# Designing a minibinder against a lysine-rich target surface

The target is UPF0246 protein HMPREF9225_1069, from Bacillota; the sequence shown may be only one domain of it. The site combines several helices with strand and loop residues. It is rich in positive charge (K9, K47, K51, R81, R120, K180, K185, K192, R195), with a few acids among the bases (E10, E55, E159, E178) and small polar or greasy patches around V52, L78 and S188 to I190.

Target sequence: MKIIFSPSKEMSFQSPYKEATNYSDKTKTIISELKNLNKDEIKNIYKISDKVADEVLNYIDNFYIEESYRAIEMYTGLAFRKFDIDSLNSDEKSYLDEHLVILSAFYGPINPEKLVRPYRLDMNIGIKVDGLSLKNFWKDEFNSAFEDGETILNLASDEFSNLIDRKKFKIYDFDFFEKKDGKLKSHSTISKKSRGLMLNYICRNKIENLEDLKNFNLEGFKFAEELSTESKFTFIKTI

The binder is an 81-residue minibinder built from helices joined by short loops.

Starting design: MEDLIEFLFNLEDDITDEDIEEFLDIFVAYNFDDEDYDDLKKFSKEQLIKLMKLLRDFVKENPDPTIDEFYEAYEKFLMEQ

Computed backbone of the complex, before any changes:
Amino acid sequence: MKIIFSPSKEMSFQSPYKEATNYSDKTKTIISELKNLNKDEIKNIYKISDKVADEVLNYIDNFYIEESYRAIEMYTGLAFRKFDIDSLNSDEKSYLDEHLVILSAFYGPINPEKLVRPYRLDMNIGIKVDGLSLKNFWKDEFNSAFEDGETILNLASDEFSNLIDRKKFKIYDFDFFEKKDGKLKSHSTISKKSRGLMLNYICRNKIENLEDLKNFNLEGFKFAEELSTESKFTFIKTI
Amino acid sequence: MEDLIEFLFNLEDDITDEDIEEFLDIFVAYNFDDEDYDDLKKFSKEQLIKLMKLLRDFVKENPDPTIDEFYEAYEKFLMEQ
């Protein structure tokens, strides 16, 4: 059983290792394509302002410096903050390392303990790598990261999970809603926070039986059987 | 986030199309992903202006907010829509 998780654009640089990142051949190919772009090309391809393009170029210029970070500590977006890795003991962190796969447009499928460098790239950026879109460039690698017929708990966004072949694997989706004034609300912040909370719950309980996911109750969430299917767990928090 | 907070702090009442475009670019670029941007794309121009003014007023009252405090202000707007 594996758990897939999205990366985040929000990153922390507080815990560096004095060690260069060991880039895969696929990542080196992406780096080569990015280093061939000038600022106007970055702006056009990323669809961003001058100011943001300067930030992207700064990441590109620094891919080979001797400074790296544990992936699970570098990503600090809302889902990672709600996951709260520091709340886990050593056995729960071993469970995390065995089961979590972070999906990156730059690194491919990575373990939470992999040493990485900061970057700015997502699957929807329109660069061509070996003549392919990023999604097509990564498709075979992402689907080779799991054993045929393996159970996958999908805590990733559609941007990344859409690359995973649902015919090859037993994929379980998660929906999270907040109910206010009798109305169900679902926004990106609800989804991201709840993915982090669910990952925490899974790791703290070292889940092996999928029925135990129905007991998820962090922050007042409750399983909603009538909004669930055989392959989708739905949870509602009444506020 | 610092760039978004600075942008919002200096935002005037006459919000132009250029202000909206810059807000969306900064919002996506620094701390928010495509899911956040997809939420924002569903809003009318009038709703975006309301959001920008709400966030501006928040940062003027809280000039050094934590990331979580900022997200809470944003979430309150999302839940009201």
């Amino acid at each position: 059983m594996k758990i897939i998780f999205s990366p985040s654009k929000e990153m922390s640089f507080q815990s560096p290792y004095k060690e260069a990142t060991n880039y895969s051949d696929k990542t080196k190919t992406i780096i080569s394509e990015l280093k061939n772009l000038n600022k106007d090309e970055i702006k056009n391809i990323y669809k961003i302002s001058d100011k943001v393009a300067d930030e992207v170029l700064n990441y590109i210029d620094n891919f080979y410096i001797e400074e790296s970070y544990r992936a699970i500590e570098m990503y600090t977006g809302l889902a990672f903050r709600k996951f709260d890795i520091d709340s886990l003991n050593s056995d729960e962190k071993s469970y995390l390392d065995e089961h979590l796969v972070i999906l990156s447009a730059f690194y491919g499928p990575i373990n939470p303990e992999k040493l990485v460098r900061p970057y700015r790239l997502d699957m929807n950026i329109g660069i061509k790598v070996d003549g392919l879109s990023l999604k097509n460039f990564w498709k075979d690698e992402f689907n080779s990261a799991f054993e045929d017929g393996e159970t996958i708990l999908n805590l990733a966004s559609d941007e990344f999970s859409n690359l995973i072949d649902r015919k090859k694997f037993k994929i379980y989706d998660f929906d999270f809603f907040e109910k206010k004034d009798g109305k169900l609300k679902s926004h990106s912040t609800i989804s991201k926070k709840s993915r982090g909370l669910m990952l925490n719950y899974i790791c703290r309980n070292k889940i092996e039986n999928l029925e135990d996911l129905k007991n998820f109750n962090l922050e007042g969430f409750k399983f909603a059987e009538e909004l669930s299917t055989e392959s989708k767990f739905t949870f509602i928090k009444t506020i | 986030m610092e760039d978004l907070i600075e942008f919002l702090f200096n935002l005037e009442d006459d919000i132009t199309d250029e202000d909206i475009e810059e807000f969306l670019d900064i919002f996506v670029a620094y701390n928010f992903d495509d899911e956040d941007y997809d939420d924002l794309k569903k809003f009318s121009k009038e709703q975006l202006i309301k959001l920008m003014k709400l966030l501006r007023d928040f940062v003027k009252e809280n000039p050094d907010p934590t990331i979580d405090e900022f997200y809470e202000a944003y979430e309150k707007f999302l839940m009201e829509q």

Nobody has measured binding here: the structures and the effects described are all computed by a structure prediction model. Each round applies one or more mutations to the running best, the strongest design so far by prediction.

## Helix 5 and its neighbors

**Where** does the E35S/I67Y/E75M variant land relative to the running best? Far below it, by prediction. In the running best, binder E35 on helix 3 pairs its charge with target R195 and rests against S157. On helix 5, I67 lies against E10, while E75 touches T189 and forms a salt bridge with K193. The model finds no dependable placement for the variant, so its new contacts can't be read. A likely factor is the loss of two acids that face basic residues, but the three mutations can't be separated. The running best stays as it was.

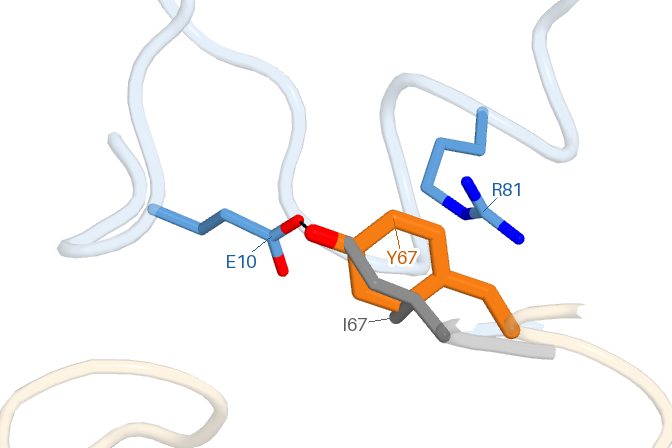
Close-up of I67Y, with the old side chain in gray, the new one in orange and target residues E10 and R81 in blue. Here and below, any dashes link polar atoms that lie close in one sampled model; the text goes by what most predictions agree on, which may be fewer bonds.

Rate I67Y/L78T/M79Y: helps, hurts, or neutral? Hurts, the model predicts. All three positions are on helix 5. I67 lies against target E10, L78 covers H187 and also bonds to it through its backbone, and M79 rests along K180 and K185. The variant's pose is too uncertain to interpret. Threonine is smaller and more polar than leucine, which may weaken the cover over H187, though the two tyrosines could matter as much. None of the three is kept.

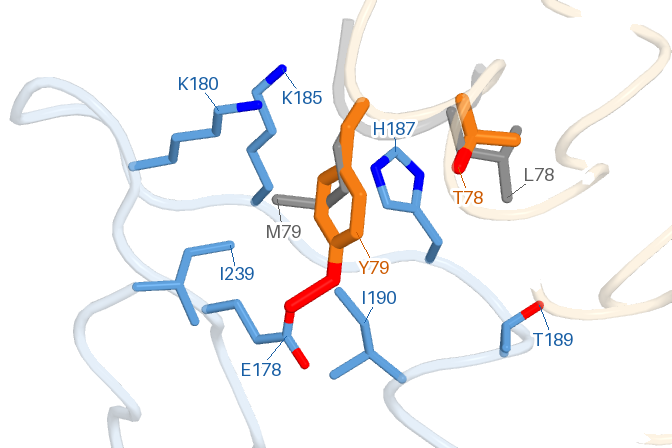
Close-up of M79Y and L78T, with target residues E178, K180, K185, H187, T189, I190 and I239.

Does D3E/Y30E/M79T compromise binding relative to the running best? No, it is predicted to match it. On helix 1, D3 has a salt bridge with target K51, and E3 keeps only a faint contact there. In the loop after helix 2, Y30 gives up its contact with V52 and E55, and E30 instead makes a backbone hydrogen bond to R120. On helix 5, M79 leaves K180 and K185, and T79 hydrogen-bonds to H187. Losses and gains may roughly cancel. The running best does not change.

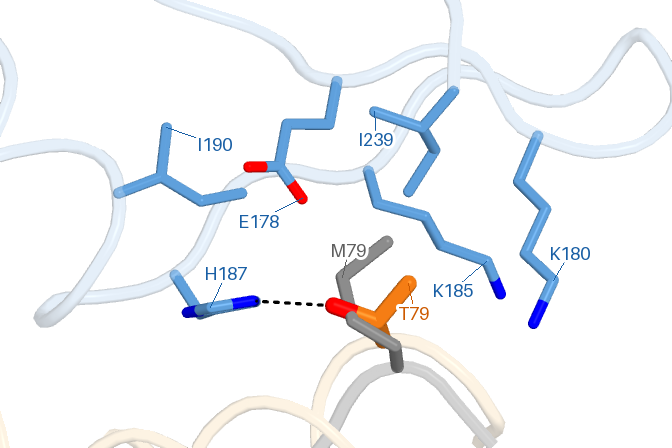
Close-up of M79T, with target residues E178, K180, K185, H187, I190 and I239.

## Helix 2 and the acids of helix 3

Describe the predicted binding consequence of the A29V/E35R/Q81M variant. Decline, and a large one. A29, at the end of helix 2, touches target V52 and makes a backbone hydrogen bond to R120. E35 pairs with R195, and Q81, at the chain's end, is only loosely near K185. No reliable pose emerges for the variant. Arginine at 35 probably sets positive charge against positive R195, but the other two mutations may contribute. All three are dropped.

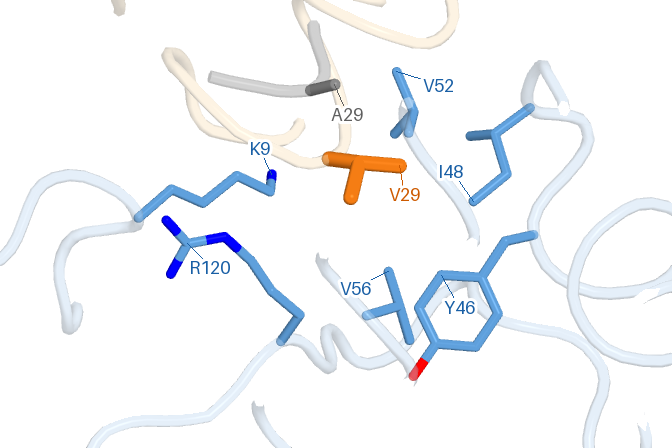
Close-up of A29V, with target residues K9, Y46, I48, V52, V56 and R120.

Verdict on D25K? Beneficial, by prediction. This single mutation is on helix 2, at the edge of the interface. D25 comes only loosely near target K47 and S49, and K25 stays loosely near K47. Elsewhere, D39 now rests against H187, while D33 loses its packing against K192. The contacts don't explain the gain: a lysine beside K47 brings like charges together, which should not help by itself. D25K joins the running best.

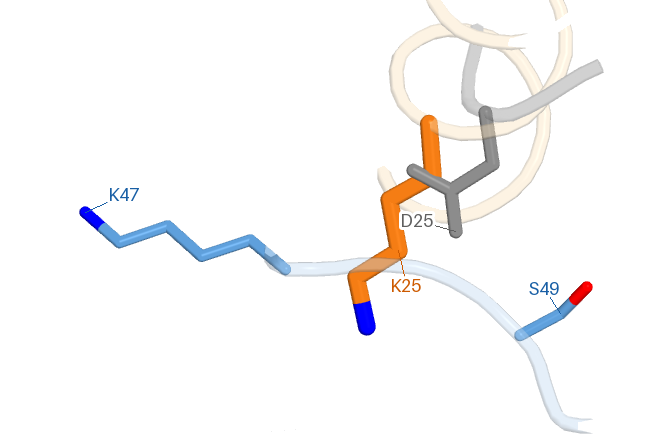
Close-up of D25K, with target residues K47 and S49.

Where does the D39V/I67T/L78Q variant land relative to the running best? Far below it, the model predicts. D39, on helix 3, touches target H187 and hydrogen-bonds to both the side chain and the backbone of S188. On helix 5, I67 lies against E10 and L78 covers H187. The variant has no pose worth trusting. Valine's side chain cannot hydrogen-bond, so the links to S188 are probably lost, but the round doesn't isolate that effect. The running best is unchanged.

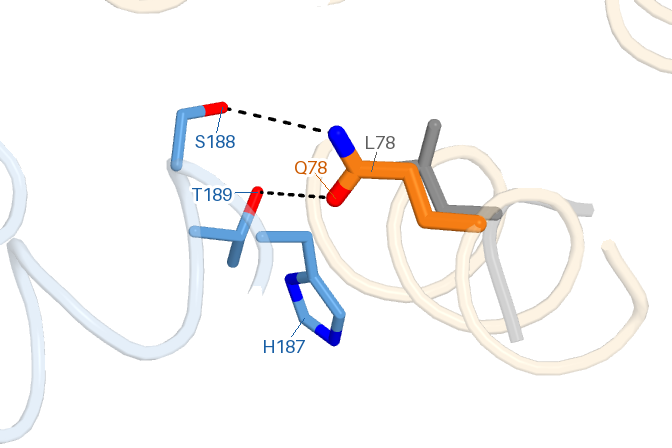
Close-up of L78Q, with target residues H187, S188 and T189.

Rate V28L/A29G: helps, hurts, or neutral? Helps, by prediction. Both positions are near the end of helix 2. L28 keeps the backbone hydrogen bond that V28 makes to target K9. A29 has a backbone hydrogen bond to R120, and G29 sits lightly beside I48, V52 and R120. A very small residue may simply fit well here, but the two mutations arrive together and can't be credited separately. Both are carried forward.

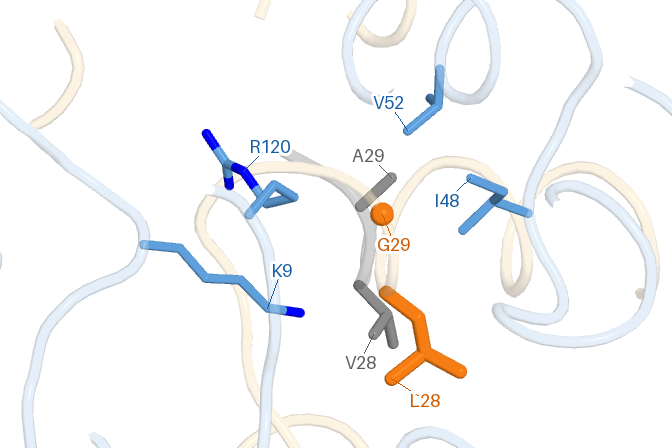
Close-up of A29G and V28L, with target residues K9, I48, V52 and R120.

## Helix 1, the loop and helix 5

Does D3E/N31I/I67S compromise binding relative to the running best? No, it's a predicted improvement. On helix 1, D3 touches target K51 but sits close to the like-charged E55; E3 still touches K51 and adds a hydrogen bond to S49. In the loop, I31 rests against E10 just as N31 does. On helix 5, greasy I67 only lies against E10, whereas S67 hydrogen-bonds to both E10 and R81. A polar serine plausibly suits that charged pair better, though the gain belongs to the set. All three mutations are kept.

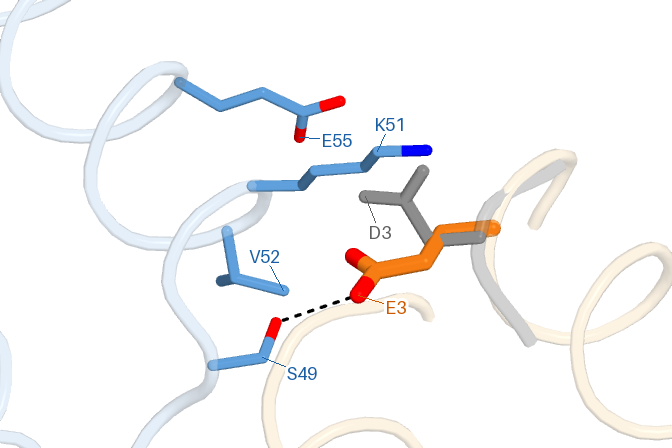
Close-up of D3E, with target residues S49, K51, V52 and E55.

Describe the predicted binding consequence of the G29E/D68S/E75Q variant. Decline, again a large one. G29 makes a backbone hydrogen bond to target R120. On helix 5, D68 has a salt bridge with R81. E75 has one with K193, bonds to T189 and touches H187, but it also sits near the like-charged E178. The variant's pose can't be trusted. Serine carries no charge, so the pairing with R81 is probably lost, yet any of the three could drive the fall. None is kept.

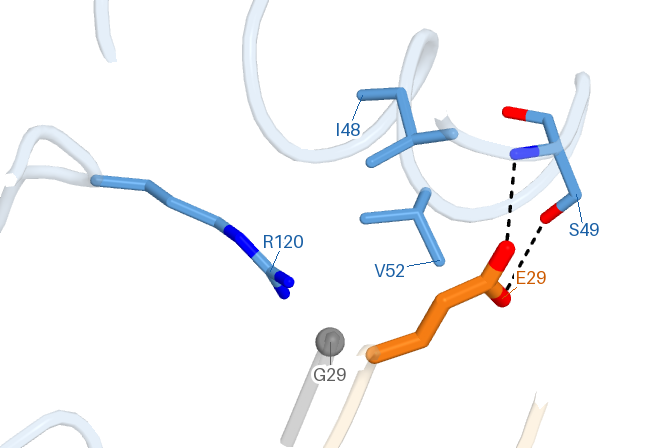
Close-up of G29E, with target residues I48, S49, V52 and R120.

Verdict on E3W/Y71T/M79T? Neutral, by prediction. W3 still rests on target K51 but loses the hydrogen bond to S49. On helix 5, T71 keeps Y71's contact with L78 but not the one with T189. M79 spans K180, K185 and H187, while T79 makes a backbone hydrogen bond to K185. S67 also loses its bond to R81, and Y74 its contact with T189. With so much given up, the contacts don't explain why the result holds level. The running best stands.

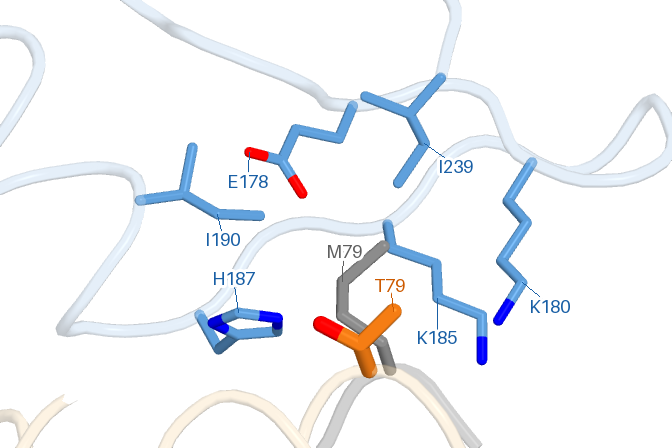
Close-up of M79T, with target residues E178, K180, K185, H187, I190 and I239.

## Around H187, S188 and R195

Where does the F32K/D39M variant land relative to the running best? Far below it, the model predicts. In the loop, K32 keeps the backbone hydrogen bond that F32 makes to target K9. On helix 3, M39 still touches H187 but loses both of D39's hydrogen bonds to S188. Nearby, K25, Y30 and I31 lose their contacts with I48, E55 and E10. Methionine is a poor stand-in for an acid that hydrogen-bonds, which may explain part of the drop; F32K may explain some too. Neither is kept.

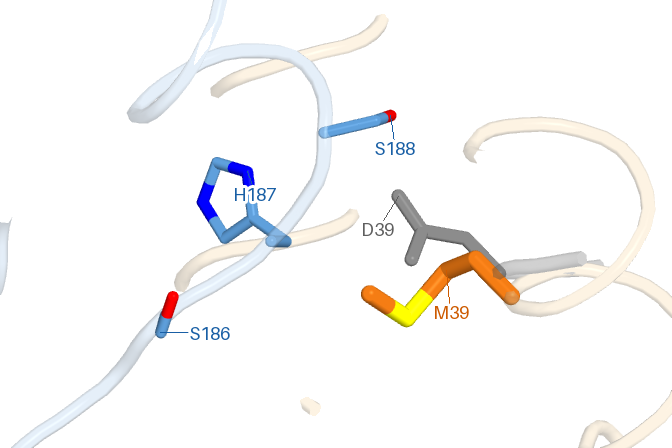
Close-up of D39M, with target residues S186, H187 and S188.

Rate L54R/E75H: helps, hurts, or neutral? Helps, by prediction. Position 54, on helix 4, has no steady contact with the target before or after. On helix 5, E75 pairs with target K193 but sits near the like-charged E178. H75 gives up the K193 pairing, hydrogen-bonds to E178 and T189, and rests against T189 and I190. Removing the clash of charges with E178 is a reasonable explanation, though L54R comes along and is not tested alone. Both mutations join the running best.

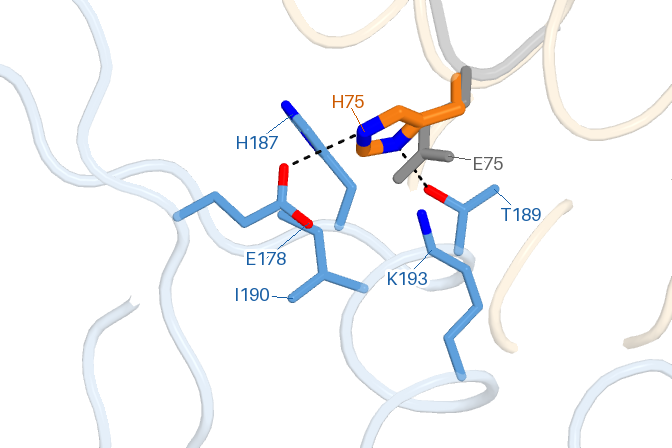
Close-up of E75H, with target residues E178, H187, T189, I190 and K193.

Does E35I compromise binding relative to the running best? Yes, the model predicts that it does. This mutation is tested alone, so the effect belongs to position 35. E35 has a salt bridge with target R195 and rests against S157. I35 shifts its contact to S188 and K192 and, being uncharged, has nothing to pair with R195. The lost charge is the likely reason. E35 stays.

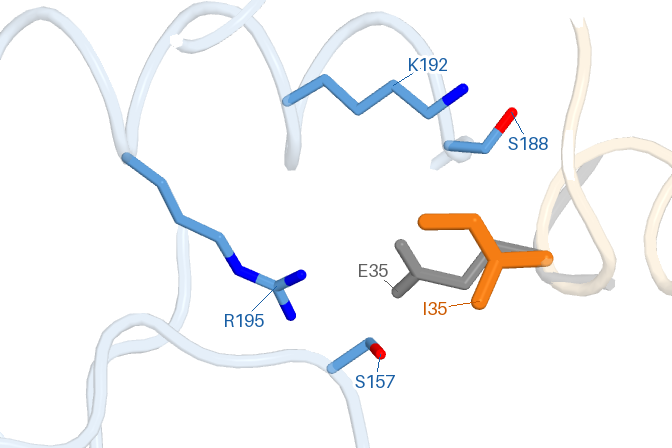
Close-up of E35I, with target residues S157, S188, K192 and R195.

Describe the predicted binding consequence of the E35W variant. Decline. Again the mutation is alone. W35 covers far more of the target than E35 does, reaching A156, S157, S188, S191, K192 and R195. Nearby, D34 swaps its hydrogen bond to N124 for one to the backbone of E159, and I31 gains a backbone hydrogen bond to K192. The added contact does not make up for the change, probably because tryptophan can't replace the acid's charge beside R195. E35 stays here too.

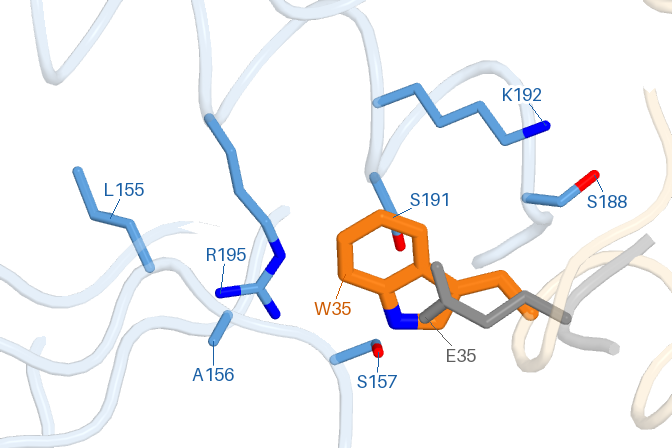
Close-up of E35W, with target residues L155, A156, S157, S188, S191, K192 and R195.

## From R120 to the outer loops

Verdict on G29Y/S67E? Detrimental, and by a wide margin in the prediction. Y29 touches target I48, V52, E55, V56 and R120, keeps the backbone hydrogen bond to R120 and adds one from its side chain. E67 forms a salt bridge with R81 but sits near the like-charged E10. Around them, E3 loses its bond to S49, Y30 its contact with V52, and I31 its contact with E10. Repulsion between E67 and E10 may contribute, as may the bulk of Y29. Neither is kept.

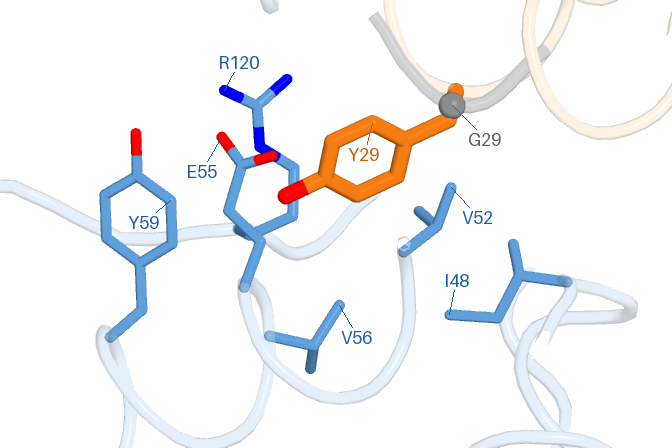
Close-up of G29Y, with target residues I48, V52, E55, V56, Y59 and R120.

Where does the I15V/D64K/Y74H variant land relative to the running best? Above it, by prediction. Positions 15 and 64 are in loops without steady target contact, before or after. On helix 5, Y74 rests against target T189, while H74 only grazes it, and neighboring H75 loses its hydrogen bond to T189. The contacts therefore don't explain the gain, and nothing shows which mutation matters. All three are carried forward.

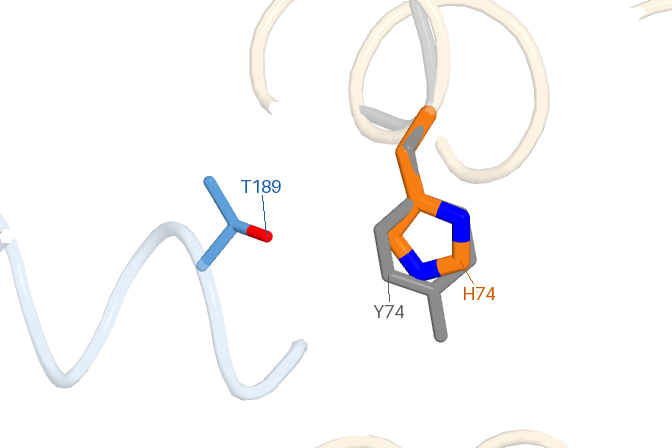
Close-up of Y74H, with target residue T189.

Rate L8M/D38K: helps, hurts, or neutral? Neutral, the model predicts. L8 is on helix 1 and D38 on helix 3, and neither position has steady contact with the target before or after. The one change at the interface is small: E35 moves its packing from target S157 to S188. Distance from the target probably accounts for the flat result. The running best is unchanged.

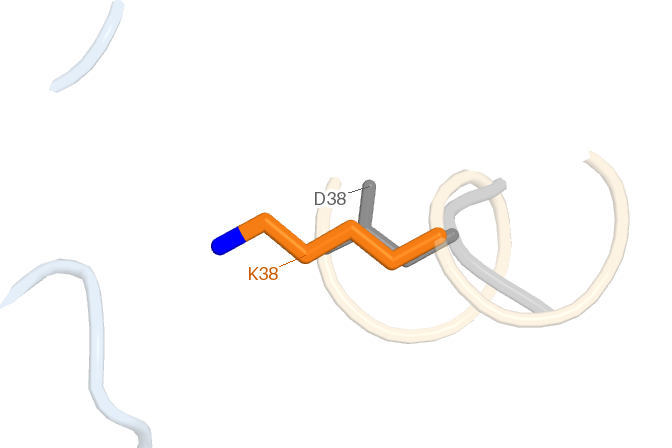
Close-up of D38K, with no target residue close enough to be drawn.

Does F43L/P65A compromise binding relative to the running best? Yes, by prediction. Both positions are in loops, and neither has steady contact with the target in either version. The contacts can't explain the drop. One possibility is that these residues support the binder's own fold, but nothing here tests that. Neither mutation is kept.

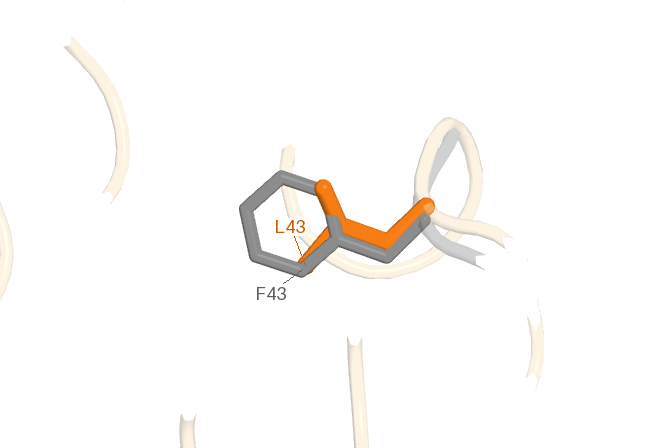
Close-up of F43L, with no target residue close enough to be drawn.

## The overall best

The overall best is the design that includes I15V/D64K/Y74H on top of D25K, V28L/A29G, D3E/N31I/I67S and L54R/E75H. It is predicted to be far better than the starting design, and the model is confident in its interface.

Final design: MEELIEFLFNLEDDVTDEDIEEFLKIFLGYIFDDEDYDDLKKFSKEQLIKLMKRLRDFVKENPKPTSDEFYEAHHKFLMEQ

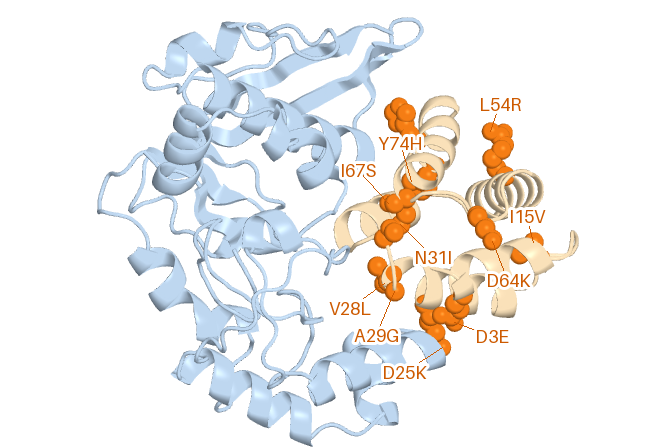
The whole final complex, with the target in pale blue, the binder in pale orange and the side chains that differ from the start as orange spheres.

## What this target wants from a binder

The predictions favor acids on helix 3. The clearest case is position 35, opposite target R195: isoleucine and tryptophan each lose ground alone, and serine and arginine sit in sets that fall far. Position 39 also appears to need its acid, to hydrogen-bond with S188; valine and methionine both appear in sets that drop sharply. D33 and D36 pair with K192 in the final model, a sensible pattern to keep, though neither is tested.

At the end of helix 2, the predictions favor something very small at position 29, where the backbone meets R120. Glycine arrives in a winning set, while valine, glutamate and tyrosine all come in losing ones, always with companions. Leucine at 28 keeps the backbone link to K9.

On helix 5, serine at 67 suits the charged pair E10 and R81. Tyrosine, threonine and glutamate there all belong to losing sets, so a hydroxyl alone may not be enough. D68 faces R81 and is best left acidic, histidine at 75 looks suited to E178 and T189, and leucine at 78 is the safer cover for H187. Position 79 seems more tolerant, since threonine appears in two sets that hold level.

What to avoid, on these predictions, is trading the acid at 35 for extra surface, placing an acid at 67 near E10, or putting bulk at 29. Residues far from the target are not automatically free to change either, as F43L/P65A shows. Where mutations came together, these remain leads to test one at a time.